The target is a nuclear transport factor 2 family protein from the Burkholderia cepacia complex.

Target sequence: MKIANFPEYLCAQPQHTSEQREKIKLVLGFYKYVVVGLDFSDTEKYVREPYVQHNPMVGDGMENLRAFATHVAGVTPEGSVTMHRAFVDGDYVITHSEVTFAPGDTKAVFDLFKVIDGRIVEHWDAIQDVPTIAMCGRSMF

Starting minibinder sequence: DDEFERIMLEIMKELAEAQIRAIRGAMDFFGDDLDEDDEEDWERLADRLQRALARDISLDEARDIQRQLQRIFRDIIREAARTQAERAARR

Predicted starting complex, target first:
Amino acid sequence: MKIANFPEYLCAQPQHTSEQREKIKLVLGFYKYVVVGLDFSDTEKYVREPYVQHNPMVGDGMENLRAFATHVAGVTPEGSVTMHRAFVDGDYVITHSEVTFAPGDTKAVFDLFKVIDGRIVEHWDAIQDVPTIAMCGRSMF
Amino acid sequence: DDEFERIMLEIMKELAEAQIRAIRGAMDFFGDDLDEDDEEDWERLADRLQRALARDISLDEARDIQRQLQRIFRDIIREAARTQAERAARR
Repeated sequence: MKIANFPEYLCAQPQHTSEQREKIKLVLGFYKYVVVGLDFSDTEKYVREPYVQHNPMVGDGMENLRAFATHVAGVTPEGSVTMHRAFVDGDYVITHSEVTFAPGDTKAVFDLFKVIDGRIVEHWDAIQDVPTIAMCGRSMF
Repeated sequence: DDEFERIMLEIMKELAEAQIRAIRGAMDFFGDDLDEDDEEDWERLADRLQRALARDISLDEARDIQRQLQRIFRDIIREAARTQAERAARR
């Protein structure tokens, strides 16, 4: 599993305040270096425990996230992530990503993160499989 | 309309196949948290449903297959969570 594209402008959107930009930067950095990059050596710079989890496949905290993320990386050696959009409102950051596990096995993923005092404390997601054909004739991204 | 129904069915079949992969992935991930007989039963049912998708089926049949696959996934999560909670309570 690797990063295909995380555009720098997502952390530098003109409508955002400095505080909002820092929240997006925190979340995208966590996603890039910890979730995908598997660097769990210094997670307290991103996360405050307990990291309350709402994905039914994953338990609370970095230990359980590490187990899940490591497993996914092991079964998806050709996998990649493209970050399409990032939003912030108050304590919440939403990301819109394209996660490809293998050719023909792509997910459209919305992740919701709660950020309190400069640290991620809670996570939700919604994941939809991307079929090869759509009624609208457009991609899901 | 027949074209609408055909396209929708094709999409539903692809989504059902993806759910079967998710079921197998969940059983692989949770491993020892799951009863071996239950895994065999879930795999057997997933195999039957996968073969059903290869036939000429209606939209209603495709929707029913998807519901059954969702139940398998929920049962896997329920059992894994119960096993982990029981282990935590014994510590």

All structures and binding effects here are computational predictions, with no experimental measurement behind them.

Trial 1 changes the binder's F to E at position 4, L to M at position 15 and F to L at position 29. These mutations are predicted to compromise affinity, and the starting design remains the incumbent. All three lie in helix 1, where F4 meets target M135, L15 meets D129, and F29 rests against M57, F68 and H71. The variant cannot be placed reliably, but losing the ring at 29 plausibly costs hydrophobic contact.

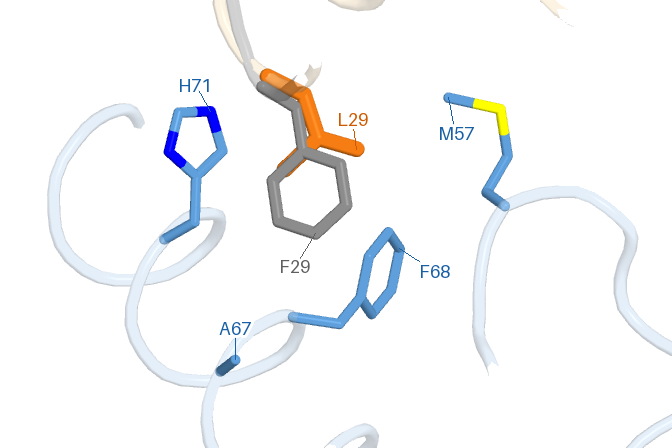
F to L at position 29 beside target M57, F68 and H71, with the old side chain gray, the new one orange and target residues blue. These views use one predicted model apiece and draw its polar contacts as dashes; the text follows the consensus of the predictions, so the two can differ.

Trial 2 makes M to E at position 8, I to V at position 11 and L to A at position 15. The predicted effect on binding is unfavorable. M8 only grazes target M135, whereas I11 nestles among P131, I133, A134 and M135. No dependable pose emerges; shortening both I11 and L15 may leave this stretch of target loop poorly covered.

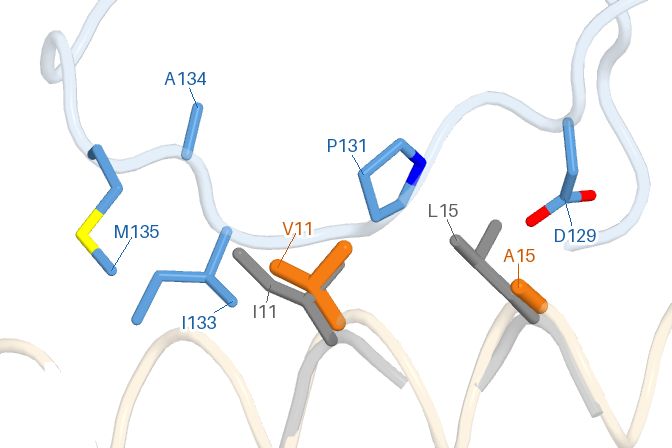
I to V at position 11 and L to A at position 15, near target D129, P131 and I133.

Trial 3 tries I to V at position 7, I to L at position 11 and A to L at position 26. There is reason to expect weaker binding. In the incumbent, I7 touches target M135 and A26 touches M57. All three replacements are hydrophobic, so shape may matter here, although the variant's placement is too uncertain to show how.

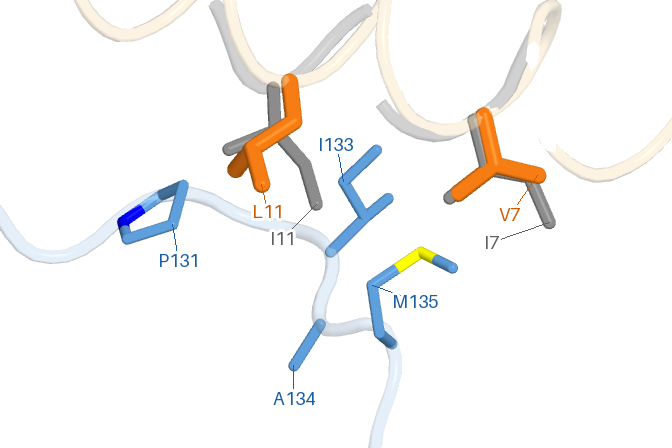
I to L at position 11 and I to V at position 7, near target I133, A134 and M135.

In trial 4, F to H at position 4, E to A at position 10 and I to H at position 11 are expected to weaken binding. The new contacts are unresolved. Alanine shortens a side chain that lies against target I133, and the polar histidine at 11 may suit its nonpolar surroundings poorly.

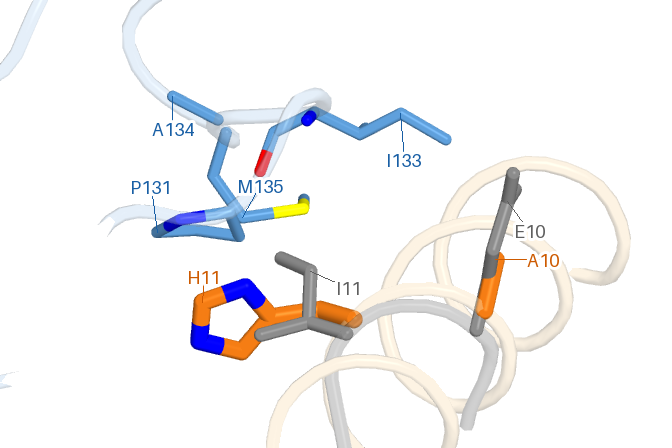
I to H at position 11 and E to A at position 10, near target P131, I133 and M135.

Trial 5 combines F to L at position 4, I to P at position 11 and A to L at position 26. Predicted affinity falls far below the incumbent's, with no trustworthy pose. Proline lacks the backbone NH needed for helical hydrogen bonding, so it may distort helix 1 where it meets the target's P131 to M135 loop.

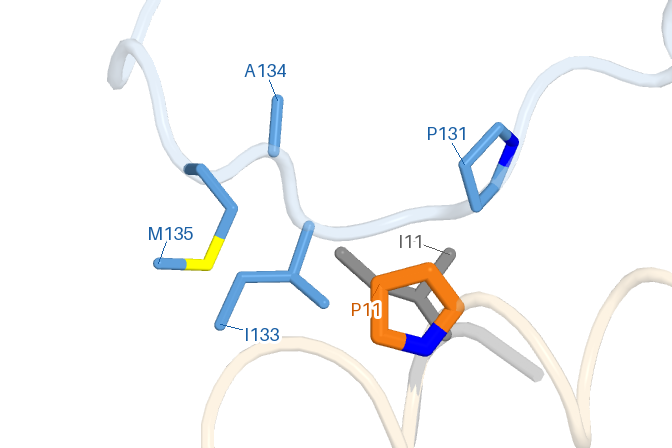
I to P at position 11, overlaid on the incumbent's pose, near target P131, I133 and M135.

Trial 6 tests E to Q at position 14 alone. The mutation is predicted to leave affinity about the same, and the incumbent stays. Like glutamate, glutamine lies against target P131 and T132 and forms hydrogen bonds with T132, including its backbone. The negative charge appears dispensable.

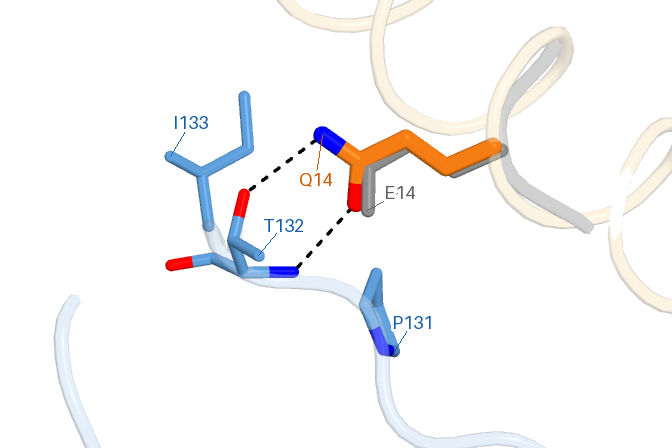
E to Q at position 14, near target P131, T132 and I133.

Trial 7 brings A to L at position 18, F to Y at position 29 and F to V at position 30. The computed effect is strongly unfavorable, and the binder's location becomes uncertain. Leucine may crowd target D129, which A18 already touches. The other mutations add a hydroxyl to one ring and remove another, both next to target M57.

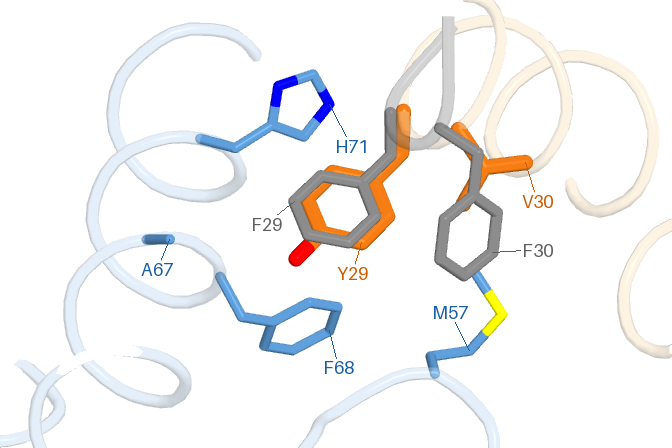
F to Y at position 29 and F to V at position 30, near target M57, F68 and H71.

Trial 8 makes E to Q at position 14, A to G at position 18 and G to F at position 25. There is reason to expect much stronger binding, and this variant becomes the incumbent. G25 only brushed target H71, but F25 reaches M57, F68, H71, V72 and V75. Covering this largely hydrophobic patch is the likeliest explanation, though the mutation is not tested alone.

Q14 keeps its hydrogen bonds, G18 retains only faint contact with target D129, and binder R21 gains a salt bridge to that aspartate. Binder I11 and I77 lose their close contacts with target M135 and M57, respectively.

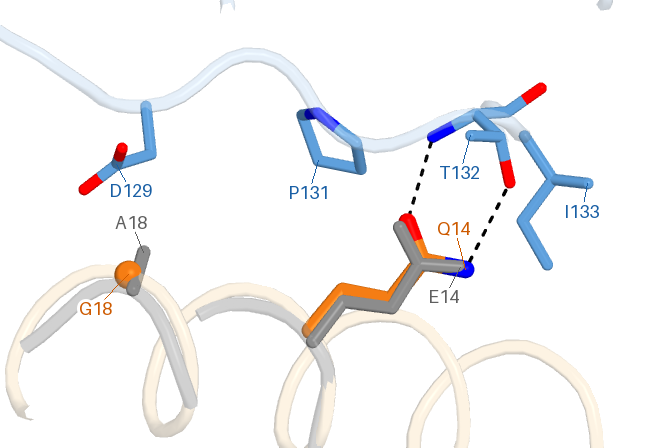
E to Q at position 14 and A to G at position 18, near target D129, P131 and T132.

In trial 9, E to V at position 10, R to M at position 21 and A to F at position 26 are expected to weaken binding greatly. No reliable pose is found. Methionine cannot replace the salt bridges from R21 to target D105 and D129, and a ring at 26 may be too large beside target M57.

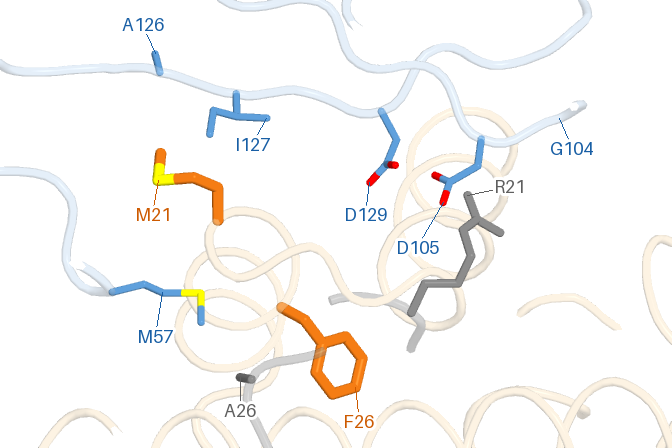
R to M at position 21 and A to F at position 26, overlaid on the incumbent's pose, near target M57, D105 and D129.

Trial 10 changes I to F at position 7, L to F at position 15 and I to G at position 77. Predicted affinity is lower than the incumbent's. F7 adds target I133 and A134 to its M135 contact, and F15 still meets D129 and P131. However, binder Q14 loses its close fit against T132, and R21 sits near the like-charged K107. Glycine at 77 gives up a light touch on target P56 and M57 and may destabilize helix 3.

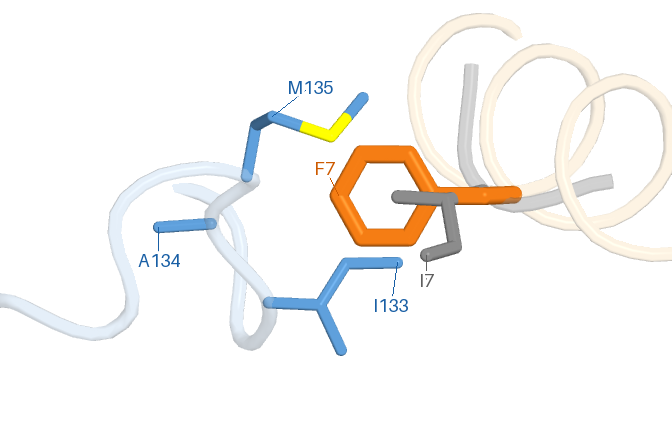
I to F at position 7, near target I133, A134 and M135.

Trial 11 tests F to Q at position 30, a mutation predicted to compromise affinity. The ring's contact with target M57 gives way to a hydrogen bond with its backbone. Binder A26 also loses M57 and Q14 fits less closely against T132, while I11 gains A134 and F25 gains F101. The new bond apparently does not repay the lost hydrophobic contact.

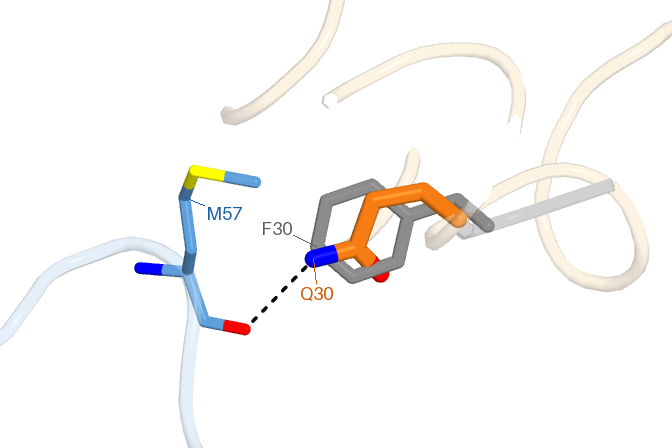
F to Q at position 30, beside target M57.

Trial 12 makes E to A at position 10, L to R at position 15 and R to H at position 21. The predicted effect is highly unfavorable, with no clear binding arrangement. Histidine is short and mostly uncharged, so it probably cannot bridge target D105 and D129. An arginine at 15, where leucine meets D129 and P131, does not appear to compensate.

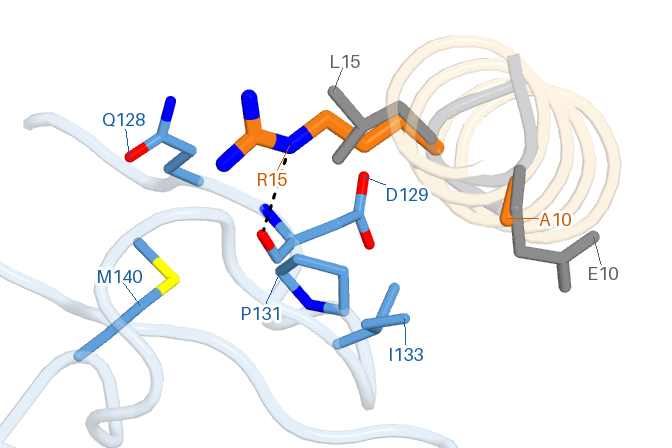
L to R at position 15 and E to A at position 10, near target D129, P131 and I133.

Trial 13 tries D to E at position 64. There is reason to expect binding that is neither stronger nor weaker, and the incumbent stays. This helix 3 position keeps its charge and has no lasting target contact in either form. Binder R21 comes near target K107 without evident cost.

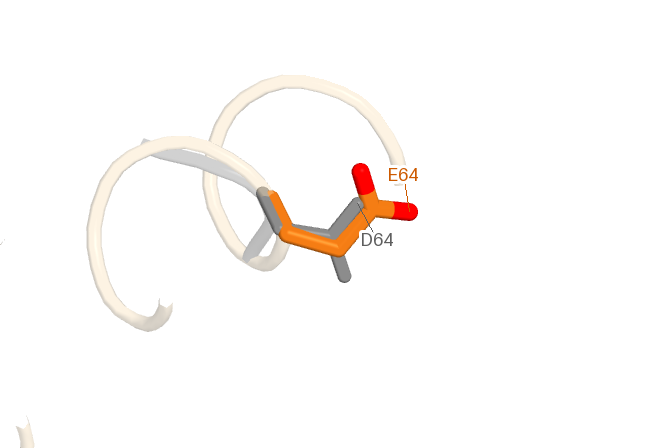
D to E at position 64, with no target residue close enough to draw.

In trial 14, F to E at position 4 is expected to improve binding, and it is carried forward. Glutamate still lies against target M135, and binder I11 gains contact with A134. A negative charge suits the N-terminal end of a helix, which may help. The result suggests that the other mutations caused the decline in trial 1, although the background differs.

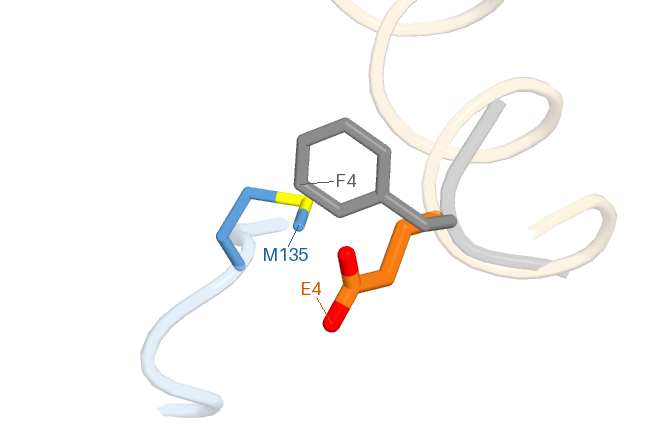
F to E at position 4, beside target M135.

Trial 15 combines A to T at position 22, R to E at position 51 and R to A at position 90. Predicted affinity improves over the incumbent, and all three are kept. T22 newly grazes target K107 and D129, while positions 51 and 90, in helices 2 and 3, stay off the interface. Binder A26 and F29 lose target M57, and R21 lies near K107. These contacts do not explain the gain.

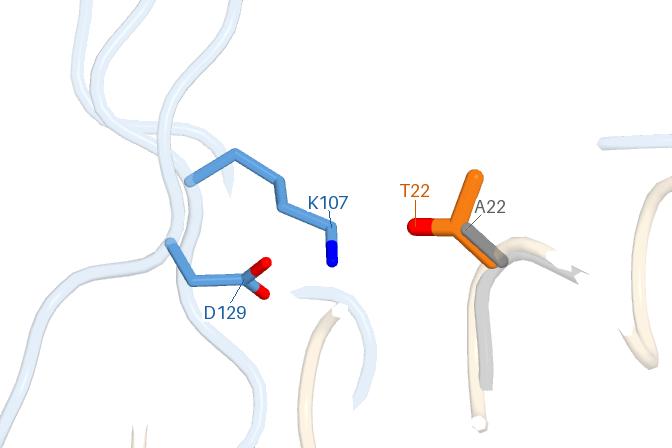
A to T at position 22, near target K107 and D129.

Trial 16 changes I to Y at position 11, G to K at position 18 and D to E at position 28. These mutations are predicted to compromise affinity severely. Y11 meets target P131 instead of I133 and A134, and E28 touches H71 without the hydrogen bond D28 makes. K18 reaches target D129 and hydrogen bonds to the G104 backbone, but binder L15 loses D129 and P131, and R21 no longer lies snugly against D105. The larger side chains may displace helix 1.

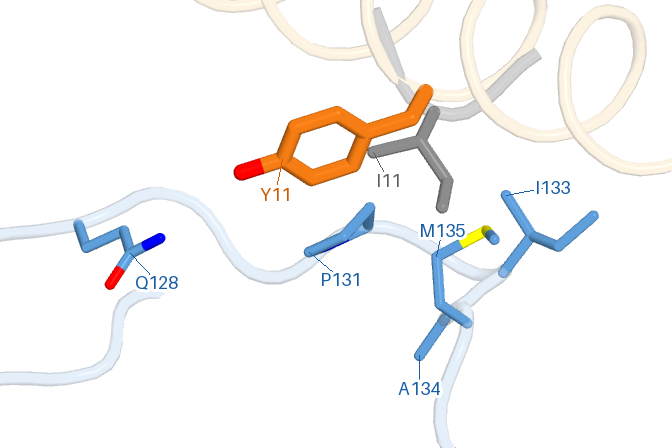
I to Y at position 11, near target P131, I133 and A134.

Trial 17 makes M to L at position 8, E to Y at position 10 and F to T at position 30. The computed effect is sharply unfavorable, and the pose is unreliable. M8 and E10 only skim target M135 and I133, so losing the ring against M57 is a plausible cause, consistent with trial 11.

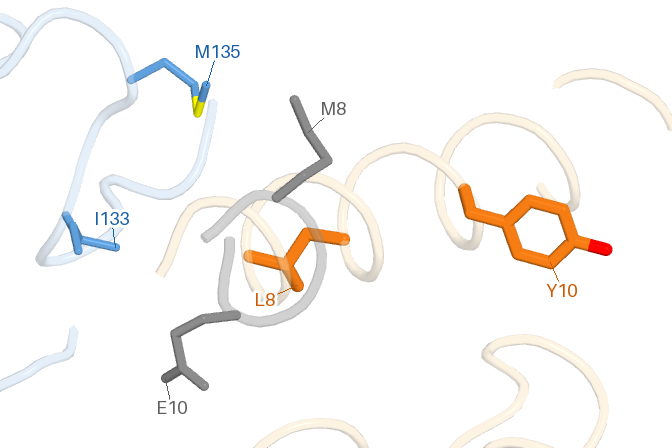
M to L at position 8 and E to Y at position 10, overlaid on the incumbent's pose, near target I133 and M135.

The best design overall comes from trial 15 and also carries the mutations of trials 8 and 14. It is predicted to bind far better than the start, with a confidently modelled interface.

Final sequence: DDEEERIMLEIMKQLAEGQIRTIRFAMDFFGDDLDEDDEEDWERLADRLQEALARDISLDEARDIQRQLQRIFRDIIREAARTQAERAAAR

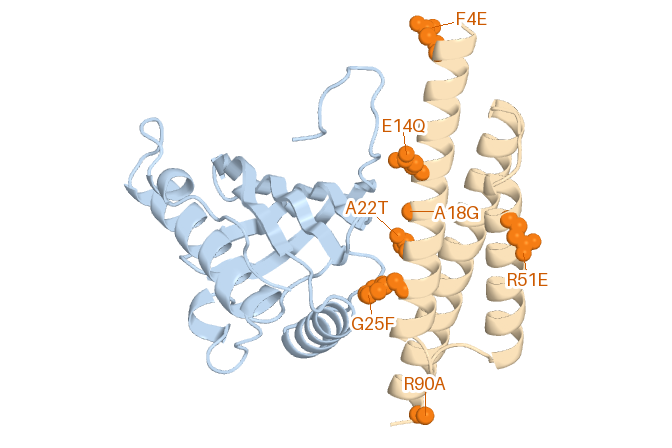
The final complex, with the target pale blue, the binder pale orange and side chains that differ from the start as orange spheres.

The predictions favor a binder whose first helix spans three target sites. At the patch around target M57, F68, H71, V72 and V75, they favor phenylalanines at binder positions 25, 29 and 30, supported by F73 from helix 3, with D28 hydrogen bonding to H71. At target D105 and D129, they favor a long, positive R21 and a small residue at 18. Along the target's P131 to M135 loop, they favor aliphatic I7, I11 and L15, glutamine or glutamate at 14 to hydrogen bond with T132, and glutamate over phenylalanine at 4.

The predictions argue against a polar replacement for F30. They also disfavor replacing I11 or R21, adding bulk at 18 or 26, and putting proline or glycine at helical positions 11 or 77, although that evidence comes only from combined mutations.